User: The target is bacterial peptide deformylase.

Target sequence: MAIKEIVTHPSAYLRKKSAPVKKRYLGVQECQDFIDDMIDTMIKHDGIGLAAPQVAKNLNIIVALDGKNPLVFINPKLYRFSWGKVEVEEGCLSIPGVWGKVNRHRAVSVVALDRKGKRIRMRAKGMLAVILQHEVDHINGVLFIDKAKNIQEPLKM

Starting minibinder: SLDEIIRQFERRRDTSPPRELVNEMERLLRYYDRREGLSPDERRFVRRLRAVRRETYRRYGMHQF

The predicted pose of the binder on its target:
């Protein structure tokens, strides 16, 4: 188990579009170890999602908590965005001490591979839907502060 | 002090936490996360601090995505 250093804004890693993961790479132990490290890093910092660019790897890999269950999405694509939206107070492990209100779709569908390379196709609702939208933004070089209103920044010390 | 801030948080069940508390918690956790060879007392402090952060974020809907 290795806890990865979380890259903070304004690092270039956060703005670079991530590359797709080739399915054969999922069979490589280094890839599987990295996925475990992402999960461990997210949990260590009390996060509910994490994208690979946040740990200095520009790969299309995200992890998300569904309750206490960590899910892994390789090459996720979102589609079938619900009409209804919800306003969510978001923070980001890569932008410490900053929050903002973001309008997210209440539900989205995702297609991806799991860590074993098996196809995932599911409808995500509620907090999982919000997490997926946030994390997929990361792999596209988009930060929540690009979309947020009423941004609350750290107090000057 | 952080101990004083934690005590204030533990008493305040129905209000938003002060931004000062959240900022200080995050600052201290970043400081200790970069250090090596923490003493047993420091390790206990960091564990308590993480628990307070976790409860704060849960209570006030302040999730780290």
């Amino acid at each position: 188990m290795a806890i990865k250093e979380i890259v903070t804004h304004p690092s270039a890693y956060l703005r670079k579009k991530s590359a797709p993961v080739k399915k054969r790479y999922l069979g490589v132990q280094e890839c599987q170890d990295f996925i475990d490290d992402m999960i461990d890093t997210m949990i260590k910092h009390d996060g509910i999602g994490l994208a690979a660019p946040q740990v200095a790897k520009n790969l299309n890999i995200i992890v998300a908590l569904d309750g206490k269950n960590p899910l892994v999405f390789i090459n996720p694509k979102l589609y079938r965005f619900s009409w209804g939206k919800v306003e969510v107070e978001e923070g980001c492990l890569s932008i410490p001490g900053v929050w903002g209100k973001v309008n997210r779709h209440r539900a989205v569908s995702v297609v991806a591979l799991d860590r074993k390379g098996k196809r995932i196709r599911m409808r995500a609702k509620g907090m999982l839907a919000v997490i997926l939208q946030h994390e997929v933004d990361h792999i596209n070089g988009v930060l929540f502060i690009d979309k947020a209103k009423n941004i609350q920044e750290p107090l000057k010390m | 002090s952080l101990d004083e801030i934690i005590r204030q948080f533990e008493r305040r069940r129905d209000t938003s936490p002060p931004r000062e508390l959240v900022n200080e918690m995050e600052r201290l956790l970043r400081y200790y996360d970069r250090r090596e060879g923490l003493s047993p007392d420091e390790r206990r402090f960091v564990r308590r601090l993480r628990a307070v952060r976790r409860e704060t974020y849960r209570r006030y809907g302040m999730h780290q995505f």

Reply: All the structures and binding outcomes here are computer predictions rather than measurements.

User: What does Q64→S do, in the binder's C-terminal strand?

Reply: Predicted binding is unchanged. The model cannot place the binder reliably with either glutamine or the smaller serine, so the starting design remains the current lead.

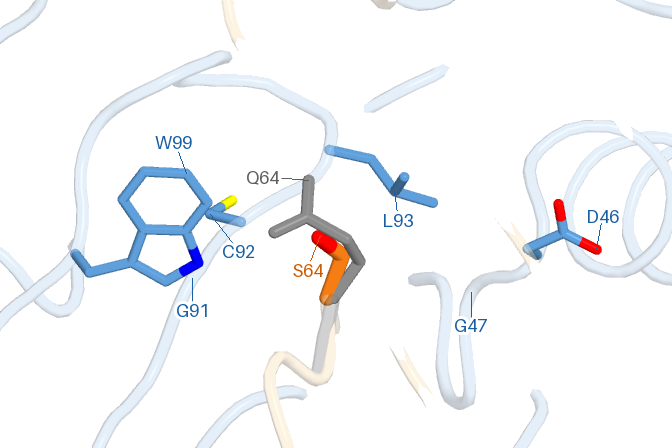
Q64→S near target G47, C92 and W99, with the old side chain gray, the new one orange and target residues blue. Dashes in these pictures mark polar contacts in a single prediction; the text follows the consensus of the predictions, so the two can differ.

User: And R30→Q, in the binder's second helix?

Reply: It ranks about the same and is not kept. Removing this positive charge leaves the binder's placement uncertain.

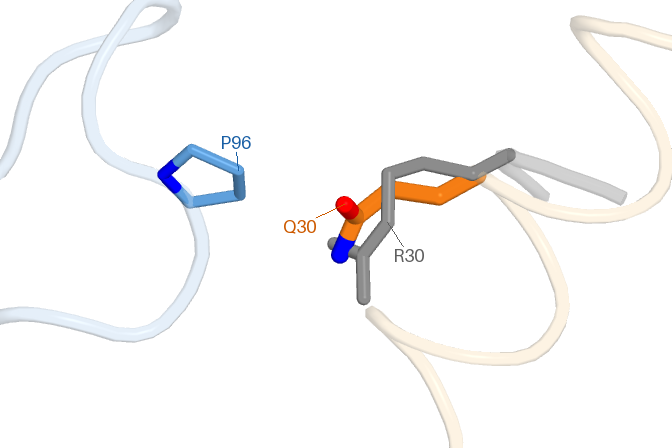
R30→Q beside target P96.

User: What about Q64→E?

Reply: The calculation is indifferent to it. An acid in place of the amide still yields no dependable complex, and Q64 stays.

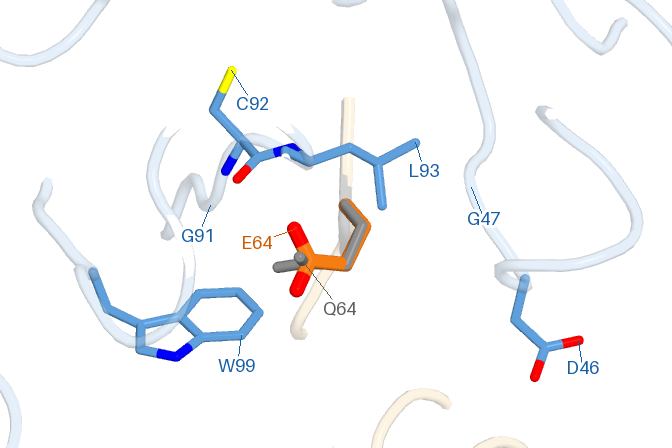
Q64→E near target D46, G47 and W99.

User: Suppose R50→E in the third helix comes with G61→H in the following loop?

Reply: Together they leave predicted binding where it was, and neither is retained. With the docking unresolved, there are no contacts to compare.

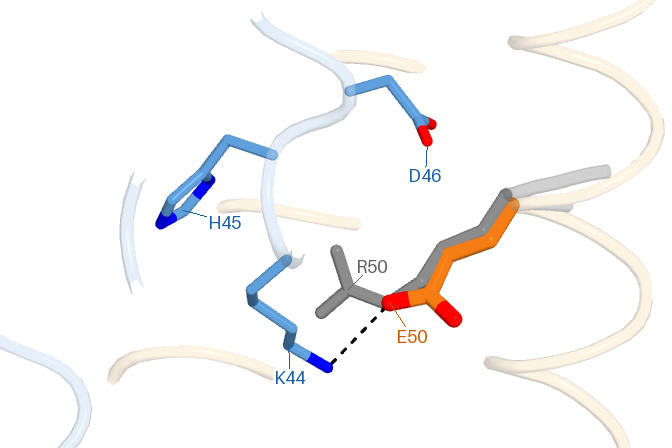
R50→E near target K44, H45 and D46.

User: How does R30→Y fare?

Reply: It is expected neither to help nor to hurt. An aromatic ring here settles the binder no better than glutamine does, so the starting design still leads.

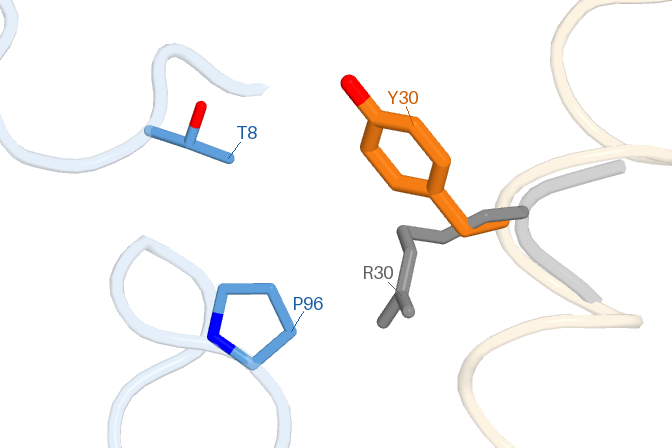
R30→Y near target T8 and P96.

User: What about R19→F, in the second helix?

Reply: Predicted binding is improved, and this variant becomes the current lead. The binder now has a well-defined position, with F19 resting against target E89, W99 and Q152. A flat, nonpolar ring probably suits the tryptophan's surface better than a flexible, charged arginine.

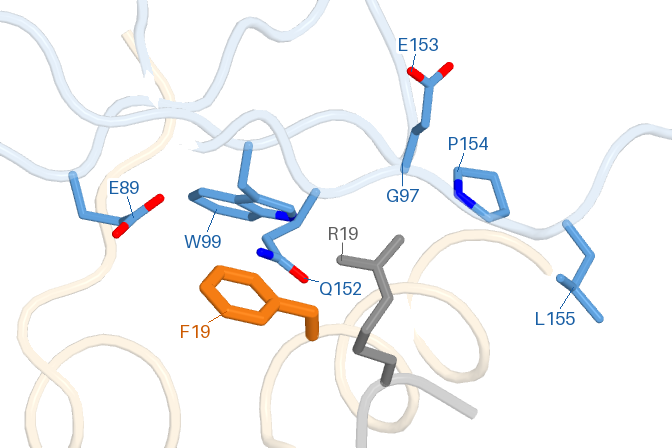
R19→F with target E89, W99 and Q152.

User: And F65→M, at the end of the strand?

Reply: This ranks higher and is carried forward. Methionine keeps phenylalanine's packing against target I48, E90, I131 and H134 and its backbone hydrogen bonds with G91 and L93. It gives up target V88, M127 and V130, while its backbone gains a hydrogen bond to Q54.

Binder H63 now meets target V88 and hydrogen-bonds with E89, although binder R53 loses its bond to the target H45 backbone and binder Q64 its packing on target G91. The slimmer, flexible side chain may let the strand seat better.

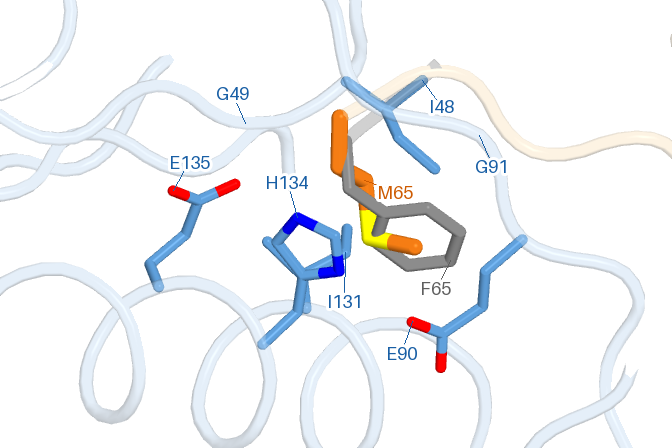
F65→M among target I48, E90, I131 and H134.

User: What happens with D33→Q in the second helix plus M62→H in the loop?

Reply: Predicted binding is sharply reduced, so both are dropped. In the current lead, D33 forms a salt bridge with target K44 and M62 lies against target W99, whereas this variant cannot be docked reliably. Losing the charge pair, making the tryptophan's neighbor more polar, or both could be responsible.

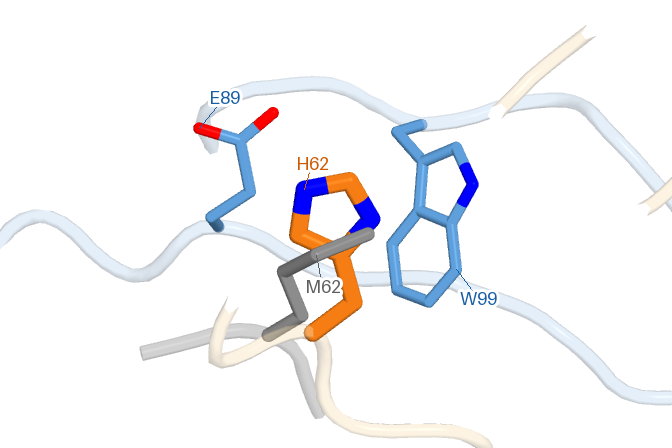
M62→H near target E89 and W99.

User: And M65→R?

Reply: The calculation strongly disfavors it, and M65 stays. Methionine nestles against target I48, I131 and H134, but with arginine the whole placement becomes uncertain. A pocket that accepts phenylalanine and methionine probably cannot bury a long, charged side chain, even with target E90 nearby.

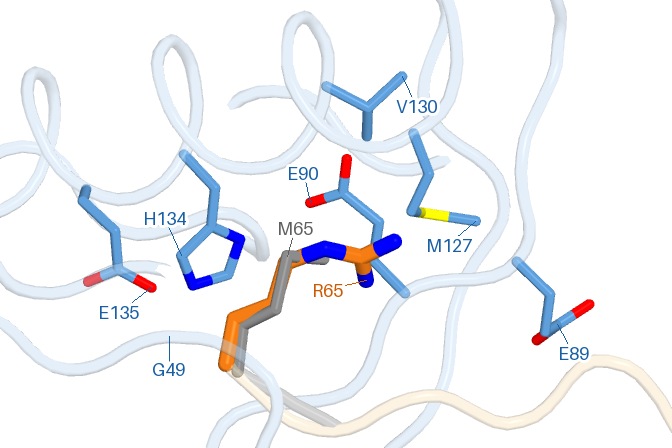
M65→R near target E90, M127, H134 and E135.

User: What about E10→A in the first helix together with Q64→M?

Reply: The pair is expected to help, and both join the current lead. Position 10 has no lasting contact with the target before or after. M64 keeps glutamine's packing against target G47, L93 and W99 and its backbone pairing with I48, and trades a hydrogen bond to the C92 backbone for packing on G91 and C92. Binder R50 also exchanges a like-charge encounter with target K44 for a salt bridge with D46.

Methionine plausibly suits these largely nonpolar surroundings, but neither substitution is tested alone.

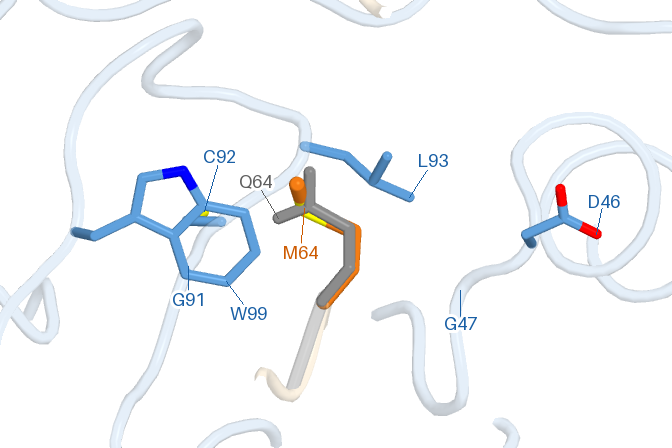
Q64→M among target G47, G91, C92, L93 and W99.

User: What does Y57→F do, in the third helix?

Reply: The ranking holds steady, so tyrosine stays. Without the hydroxyl, the ring still touches target W99 but no longer D46, suggesting that the latter contact adds little.

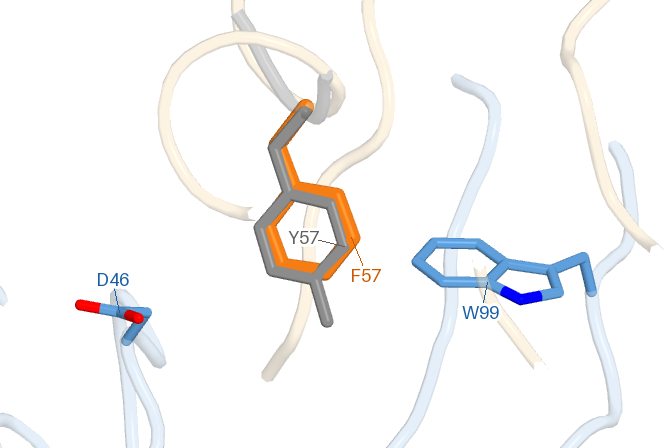
Y57→F beside target D46 and W99.

User: And R50→E alone, on the current lead?

Reply: Predicted binding is essentially unchanged, and the substitution is set aside. Arginine hydrogen-bonds to the backbone of target I43 and K44, leans on K44 and forms a salt bridge with D46. Glutamate only grazes K44 and D46, so arginine's contacts appear to bring little net benefit.

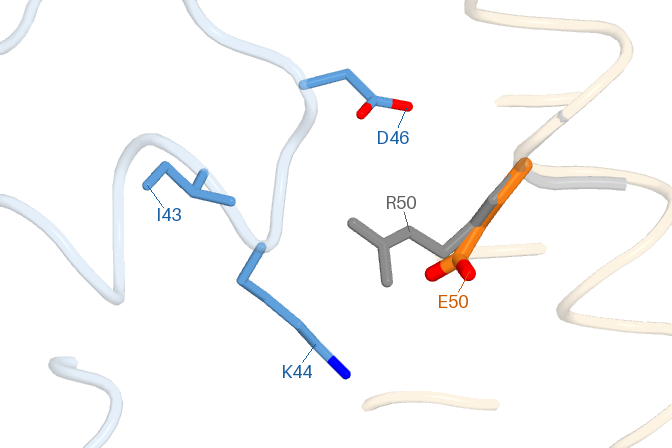
R50→E near target I43, K44 and D46.

User: How about H63→L, in the strand?

Reply: The calculation favors it, making this the current lead. Like histidine, leucine sits against target I48 and V88 and pairs its backbone with E89 and G91, though contact with M127 is lost. The likely advantage is a nonpolar side chain better matched to these hydrophobic neighbors.

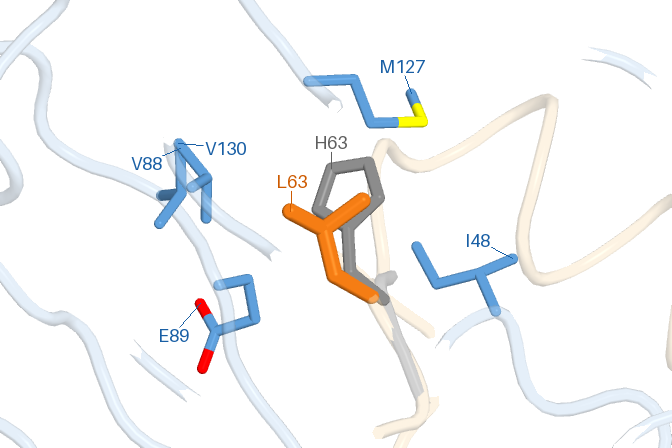
H63→L among target I48, V88 and M127.

User: And R50→H?

Reply: Predicted binding is improved, and H50 is adopted. Arginine's salt bridge and its contacts with target I43 and K44 give way to a ring that lies against target D46 and hydrogen-bonds to it. Binder L63 also reaches target M127. A compact hydrogen-bonding group may fit beside D46 better than either arginine or glutamate.

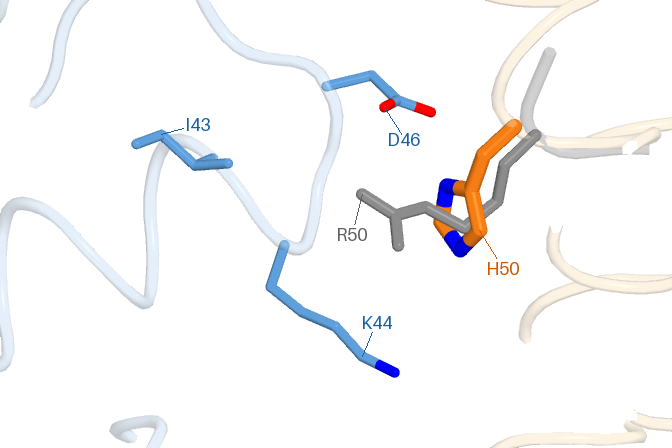
R50→H near target I43, K44 and D46.

User: What about E20→R, in the second helix?

Reply: It makes no real difference to the prediction and is not kept. Neither side chain holds a contact with the target, which probably explains why reversing the charge matters so little.

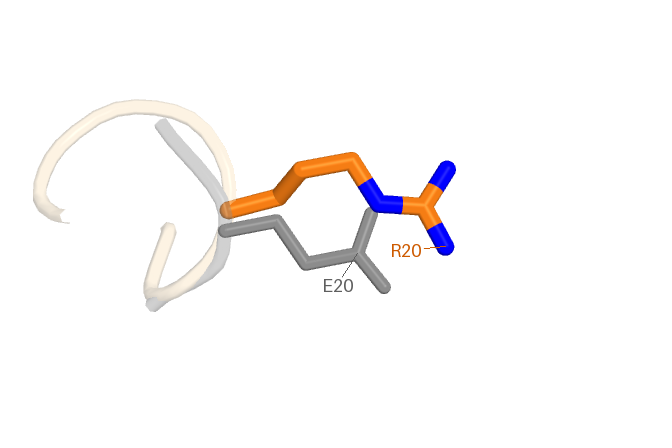
E20→R, with no target residue close enough to be drawn.

User: What if R7→A in the first helix is combined with H50→R?

Reply: That variant ranks lower, and the current lead stands. Position 7 engages the target with neither residue. R50 replaces histidine's hydrogen bond and packing on target D46 with a salt bridge, and regains its contacts with I43 and K44. Binder N23 also packs and hydrogen-bonds at target G97.

These gains do not explain the decline. It agrees with the earlier preference for histidine at 50, though R7→A may contribute.

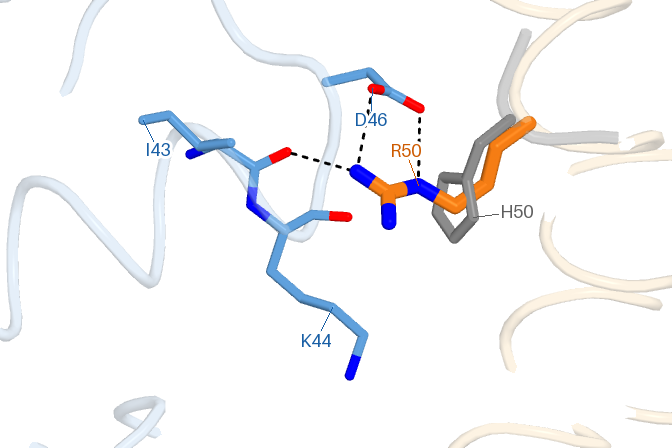
H50→R near target I43, K44 and D46.

User: And E55→A, in the third helix?

Reply: Predicted binding stays level, so E55 remains. Neither glutamate nor alanine makes a persistent target contact here.

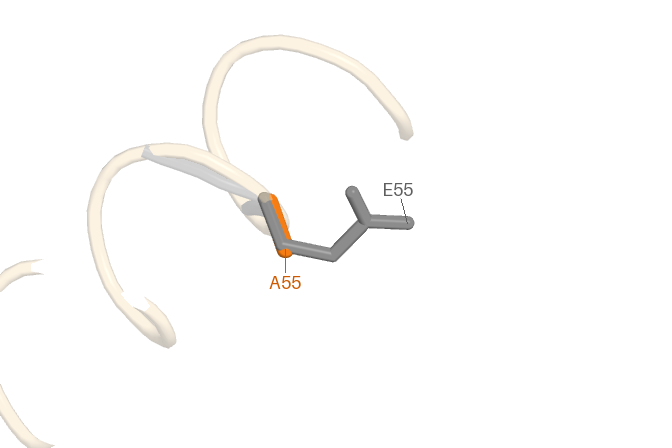
E55→A, with no target residue near enough to be shown.

User: Which design is best overall?

Reply: The one carrying E10→A, R19→F, R50→H, H63→L, Q64→M and F65→M. It ranks far higher than the start, and its interface is predicted with confidence.

Final sequence: SLDEIIRQFARRRDTSPPFELVNEMERLLRYYDRREGLSPDERRFVRRLHAVRRETYRRYGMLMM

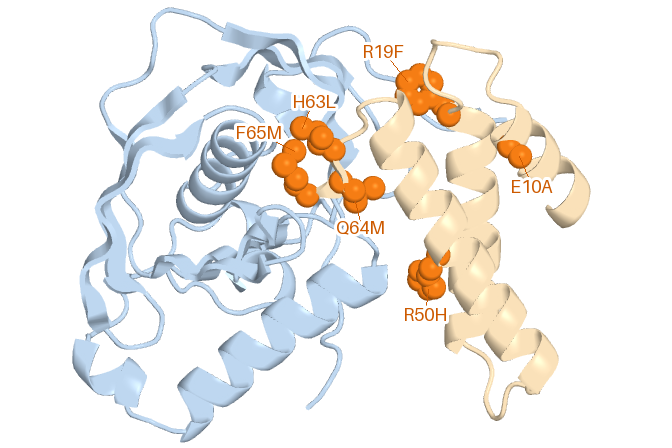
The final complex, with the target pale blue, the binder pale orange and side chains that differ from the start as orange spheres.

User: What does this target want from a binder?

Reply: The predictions favor a C-terminal strand whose backbone pairs with target I48, E89, G91 and L93, and whose side chains are nonpolar. Leucine at binder position 63 meets target I48, V88, M127 and V130. Methionine at 65, preferred over phenylalanine, sits by target I131 and H134. Methionine at 64 lies against target L93 and W99, though its benefit is seen only alongside another substitution.

They also favor hydrophobic cover for target W99, supplied by binder F19, V22, M62 and Y57, with phenylalanine serving equally at 57. The polar edge centers on target D46, which takes a hydrogen bond from binder H50 and salt bridges from R53 and R54, while binder D33 pairs with target K44.

The calculation argues against arginine at 19 or 50, histidine at 63, and especially arginine at 65 or the combination of D33→Q and M62→H. Charge changes away from the interface, at 20 or 55, are expected to offer little.